# Mutating a minibinder against a Diversispora HMG box protein

Target, an HMG box domain-containing protein from Diversispora (possibly a single domain): MSNFETLLANMNMNNIRLSPEIDEVLNFFNSKRPMRDHNRCHAFMIFRYSVAKECKRIGESNAILIGRATNHLWNTSTSQEKAEYSNLSQRIKSHYN

Starting design, a 63-residue minibinder: ETEAEKLLRFLIEQVKQTDDEEVYEDAYDEATDVYEKSKGDPEAAELYKEFLEVYREKKRESQ

Structure prediction before any mutation:
């Protein structure tokens, strides 16, 4: 199995299917904020955060593997699963308006 | 090739391959973050310029 296939096999998908708490995402977004418009907190960015967090939990820190996993999992997510992240994105954007 | 250069090449291809605004807008944020953290790497600066060209074309197509 490739490193990518091994990464996917070790991930607990429950940690990704349930979107994170809004306060957790606000803290993450604010840590990256100096040159960024808060209105750019998009659903995929929050999803990548969840994927990266799960990868880190199992010991994977390679950004390219994490990026590949994020793209794969987003593209195979249901519309309902994506909607959870879109709802959270809208709530965050509304927080700063 | 540095990790920043590898990641920027990945993000360029990601923007080229997607029609999903959520995906290419996130790629913009990540590419900008990588570029800001890799000042002093002239190849990363050139890759970031290439990324911005691809991103701008994607934005133009969506409007």
């Amino acid at each position: 199995m490739s490193n990518f296939e091994t990464l996917l096999a070790n991930m607990n998908m429950n940690n990704i299917r349930l979107s994170p708490e809004i306060d957790e995402v606000l803290n993450f977004f604010n840590s990256k904020r100096p040159m960024r418009d808060h209105n750019r907190c998009h659903a995929f960015m929050i999803f990548r955060y969840s994927v990266a967090k799960e990868c880190k939990r199992i010991g994977e820190s390679n950004a390219i593997l994490i990026g590949r996993a994020t793209n794969h999992l987003w593209n195979t997510s249901t519309s309902q699963e994506k909607a959870e992240y879109s709802n959270l994105s809208q709530r965050i954007k509304s927080h700063y308006n | 090739e540095t990790e920043a250069e590898k990641l920027l090449r990945f993000l360029i291809e990601q923007v080229k391959q997607t029609d999903d605004e959520e995906v290419y807008e996130d790629a913009y944020d990540e590419a900008t973050d990588v570029y800001e953290k890799s000042k002093g790497d002239p190849e990363a600066a050139e890759l970031y310029k290439e990324f911005l060209e691809v991103y701008r074309e994607k934005k133009r197509e969506s409007q």

The site had a basic region and a more hydrophobic one. On binder helix 2, E25, D26, D29 and E30 formed salt bridges with target R36, R40 and R48, while V23 and D26 lay against target F44. On binder helix 1, K6, L7 and F10 covered target A63, I64, G67 and R68, and Q14 hydrogen-bonded to target N71. In the connecting loop, binder D20 hydrogen-bonded to target W74.

All structures and binding changes here were computed predictions, not measurements.

## Candidate 1: D20Y, E25H

D20Y with E25H gave a poorer predicted binder than the start. The mutations removed the carboxylates that had engaged target W74 and R40, and no reliable pose emerged. Either loss may have mattered.

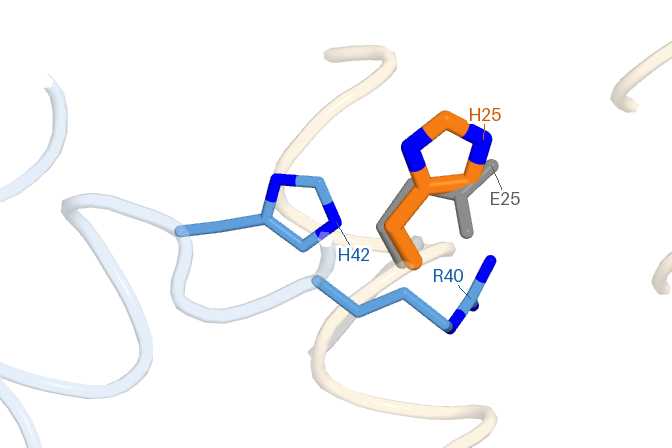
E25H overlaid on the earlier pose beside target R40 and H42, with the old side chain gray, the new one orange and target residues blue. Throughout, dashed lines are the polar contacts of just the one model drawn; the text goes by what most predictions agree on, which may be fewer bonds.

## Candidate 2: K37E

K37E scored below the start. The lysine, on helix 2, had only grazed target K32, and the mutant could not be placed with confidence. So faint a contact did not explain the drop.

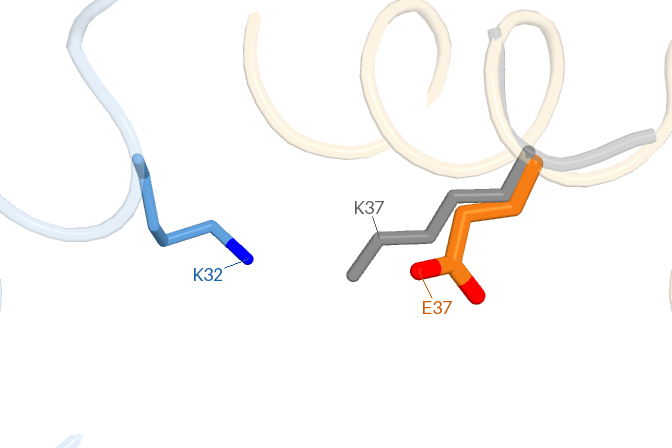
K37E overlaid on the earlier pose near target K32.

## Candidate 3: F10Y, D29E, D33E

Predicted binding was weaker with F10Y, D29E and D33E, and the pose was uncertain. Binder F10 had rested on target G67 and R68, D29 had paired with target R36 and R40, and D33 had lacked a steady partner. Lengthening D29 may have misaligned its salt bridges, but this was not tested alone.

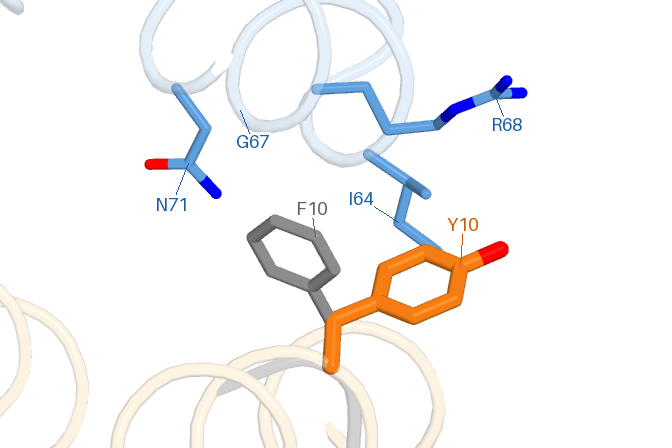
F10Y overlaid on the earlier pose among target I64, G67, R68 and N71.

## Candidate 4: T32Y

T32Y scored above the start and became the working design. On helix 2, threonine had hardly reached target R36, whereas tyrosine lay against it, plausibly because a broad ring suits arginine's long side chain. Binder E22 moved its hydrogen bond from the backbone of target A43 to that of F44, and binder D20 lost its bond to target W74.

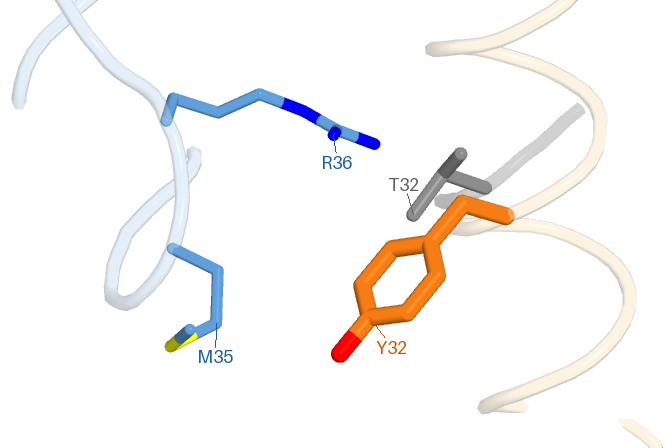
T32Y beside target M35 and R36.

## Candidate 5: L7F, F10Y, E30Q

With L7F, F10Y and E30Q, the binder was predicted to bind more tightly, and all three were kept. F7 covered target A63 and I64, as leucine had. Y10 stayed on target I64 and G67, left R68, and added hydrogen bonds to N71 and the G67 backbone. Q30 still leaned on target R48, without the salt bridge.

Binder D20 and E22 also regained their bonds to target W74 and A43. The new hydroxyl was a plausible contributor, though no mutation was isolated.

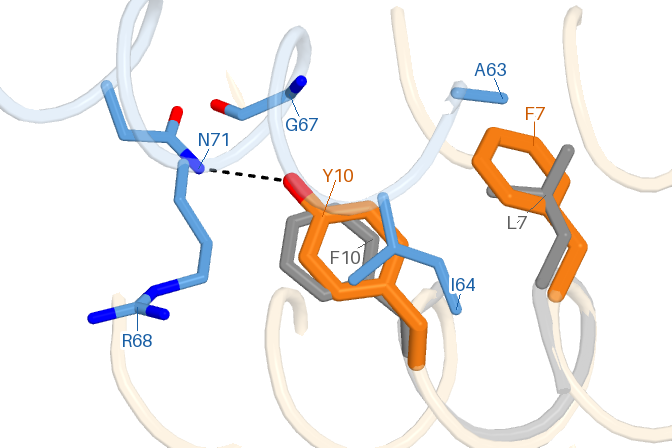
F10Y and L7F with target A63, I64, G67, R68 and N71.

## Candidate 6: K6H, E22L, D29A

K6H, E22L and D29A scored far below the working design. H6 settled onto target I64, and L22 exchanged hydrogen bonds to the target's A43 and F44 backbone for contact with H42. A29 merely brushed target M45, abandoning salt bridges to R33, R36 and R40, and binder E25 lost its backbone bond to target R40. Removing an acid from that arginine cluster seemed the likeliest cost.

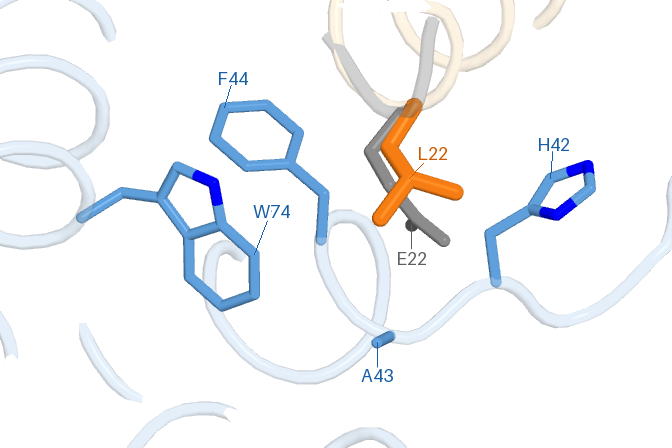
E22L with target H42, A43, F44 and W74.

## Candidate 7: Y28K

Y28K was expected to hurt binding. On helix 2, tyrosine had skimmed target R40, while lysine found no lasting partner. Binder E25 lost its backbone bond to R40, although binder Q14 gained packing against target N71 and binder D33 a salt bridge to target R33. A positive charge may have been unwelcome near so many arginines.

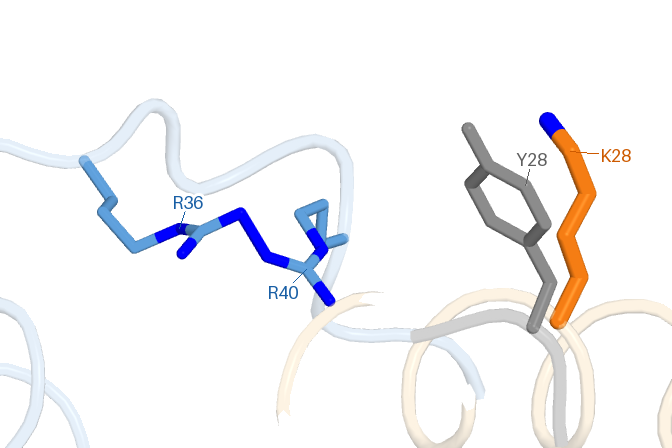
Y28K near target R36 and R40.

## Candidate 8: F7W

F7W made a poorer predicted binder. Tryptophan covered the same target residues, A63 and I64. Elsewhere, binder D33 paired with target R33, and binder E22 lost its bond to the target F44 backbone. The larger ring may have fitted less well, but the contacts gave no clear reason.

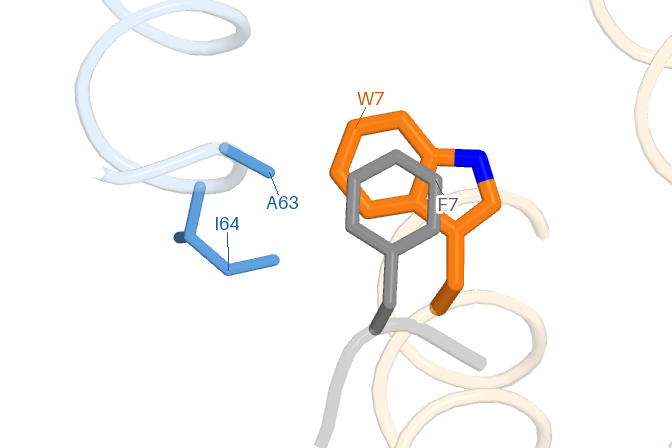
F7W against target A63 and I64.

## Candidate 9: Q30D

Predicted binding was much weaker with Q30D. Glutamine had lain along target R48, and the mutant had no dependable pose. Opposite charge was evidently not enough, perhaps because the shorter aspartate could not reproduce that packing.

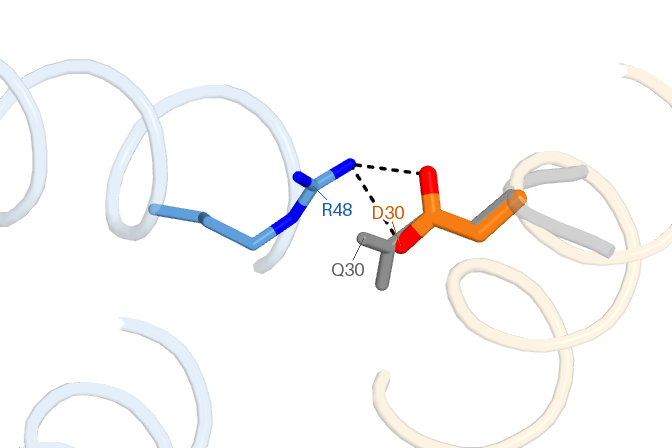
Q30D beside target R48.

## Candidate 10: Q30E, Y32T

Q30E and Y32T, both reversions, scored far below the working design and left the pose unresolved. Q30 had contacted target R48, while Y32 had no steady partner at this stage. Together with Q30D, this suggested that the working design disfavored an acid at position 30, although Y32T could have contributed.

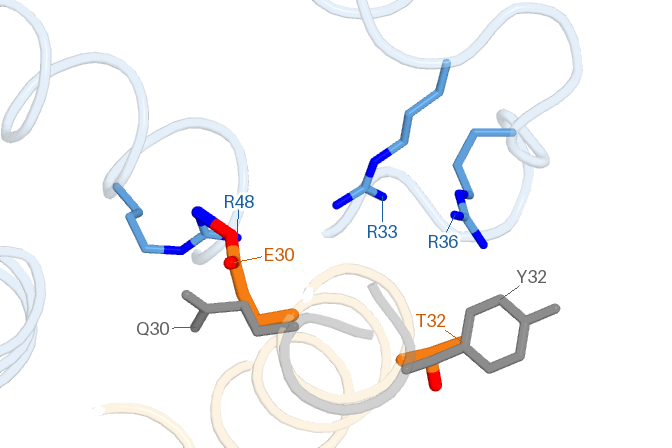
Q30E and Y32T with target R33, R36 and R48.

## Candidate 11: F7V, Q30L

F7V plus Q30L produced a far poorer predicted binder that could not be placed reliably. Valine offered less surface for target A63 and I64, and leucine lacked the polar amide that had sat by target R48. Either could have been responsible.

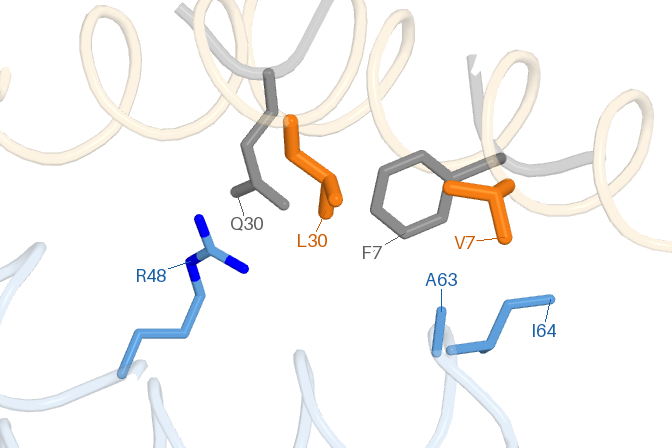
F7V and Q30L with target R48, A63 and I64.

## Candidate 12: E22L, K37G

E22L with K37G was expected to help binding, and both entered the working design. L22 again rested on target H42 in place of the backbone bonds to A43 and F44. Position 37 had no steady contact before or after. Leucine against the histidine ring may have helped, though glycine's share was unknown. The result also pointed to D29A or K6H as the trouble in candidate 6.

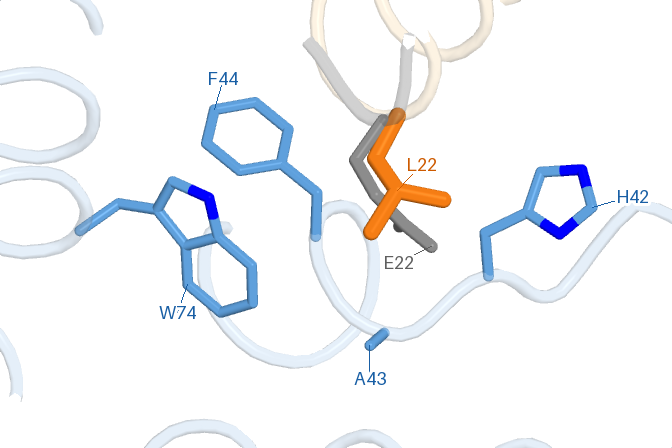
E22L among target H42, A43, F44 and W74.

## Candidate 13: K6A, Q14L, K49R

K6A, Q14L and K49R strengthened predicted binding and were carried forward. Position 6 still only grazed target I64, L14 gave up a hydrogen bond to target N71 for a glancing touch, and position 49, on helix 3, stayed out of the interface. These contacts did not account for the gain.

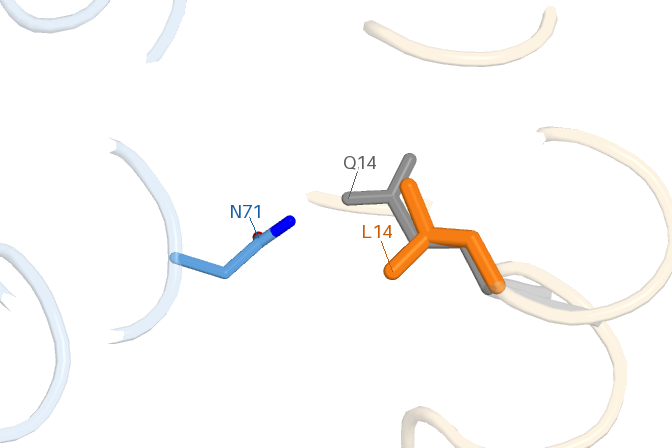
Q14L beside target N71.

## Candidate 14: Y32T, K39R, R49K

Y32T, K39R and R49K left predicted binding about unchanged and were not adopted. Y32 had by now come to rest on target P34, a contact that threonine lost. Neither loop position 39 nor position 49 engaged the target steadily. The tyrosine appeared dispensable in this setting.

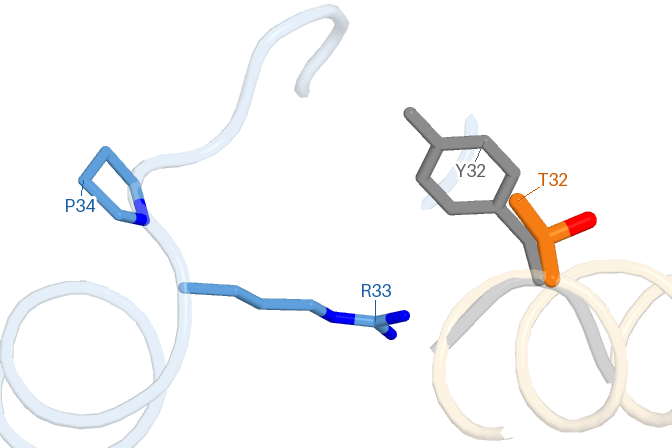
Y32T near target R33 and P34.

## Candidate 15: A6W, D20I, D26Y

The binder carrying A6W, D20I and D26Y was predicted to bind far more weakly, with no trustworthy pose. Tryptophan added bulk near target I64, and isoleucine could not keep D20's hydrogen bond to target W74. Tyrosine replaced an acid that had both nestled against target F44 and M45 and paired with R48. Any of these could have disrupted the interface.

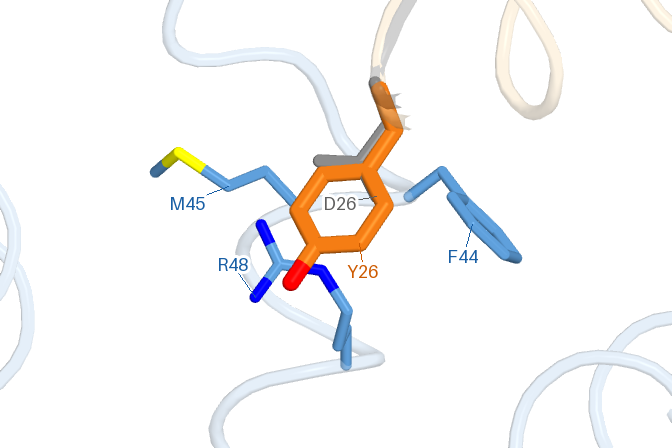
D26Y overlaid on the earlier pose with target F44, M45 and R48.

## Candidate 16: F7I, Y10E

F7I with Y10E scored below the working design. I7 still covered target A63 and I64, and binder A6 packed more firmly on I64. E10 kept contact with I64 and gained a salt bridge to target R68, but lost the packing on G67 and both hydrogen bonds. The new charge pair apparently did not compensate for losing two aromatic side chains.

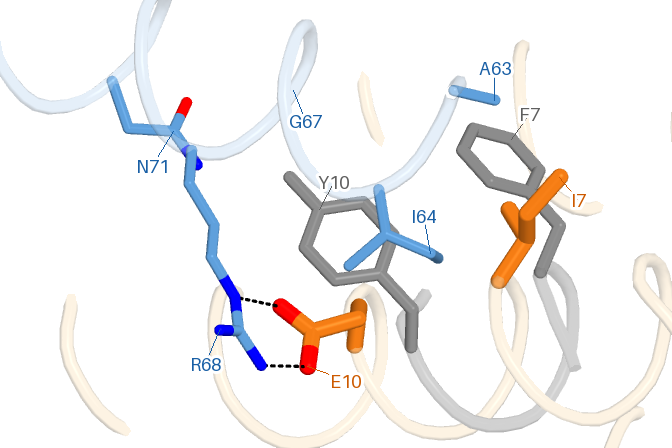
Y10E and F7I with target A63, I64, G67, R68 and N71.

## Candidate 17: Y10F, Y32T

Y10F with Y32T scored about level with the working design, which was retained. F10 lay across target I64, G67 and R68 without tyrosine's hydrogen bonds, and T32 lost target P34. The ring at position 10 therefore seemed to matter more than its hydroxyl.

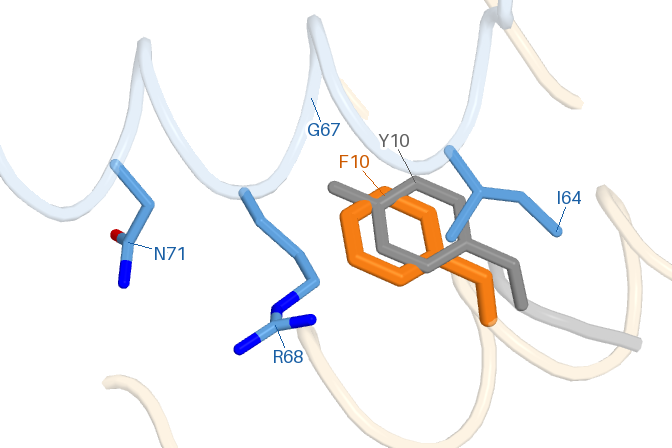
Y10F with target I64, G67, R68 and N71.

## The final design

Candidate 13 was the best overall, a far better predicted binder than the start, with a confidently modelled interface. It carried K6A, L7F, F10Y, Q14L, E22L, E30Q, T32Y, K37G and K49R.

Final sequence: ETEAEAFLRYLIELVKQTDDELVYEDAYDQAYDVYEGSKGDPEAAELYREFLEVYREKKRESQ

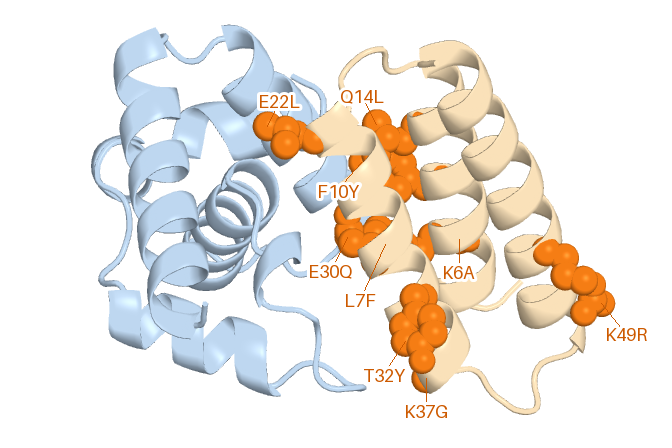
The final complex, with the target pale blue, the binder pale orange and side chains that differ from the start as orange spheres.

## What the target wanted from a binder

On binder helix 1, the predictions favored phenylalanine at position 7 over target A63 and I64, and tyrosine or phenylalanine at 10 over target I64 and G67. In the loop, they favored keeping D20 for target W74.

On helix 2, the preferred design placed hydrophobic L22 and V23 on target H42 and F44. Its acids faced the basic region: E25 and D29 met target R40, D26 met R48, and D33 met K32 and R36. Neutral glutamine was favored at position 30, while tyrosine at 32 helped early and later seemed optional.

The predictions argued against tryptophan at binder position 7, lysine at 28, aspartate at 30 and glutamate at 37. Shrinking F7 or replacing D20, E25, D26 or D29 also accompanied weaker predicted binding, although those mutations were only tried in combinations.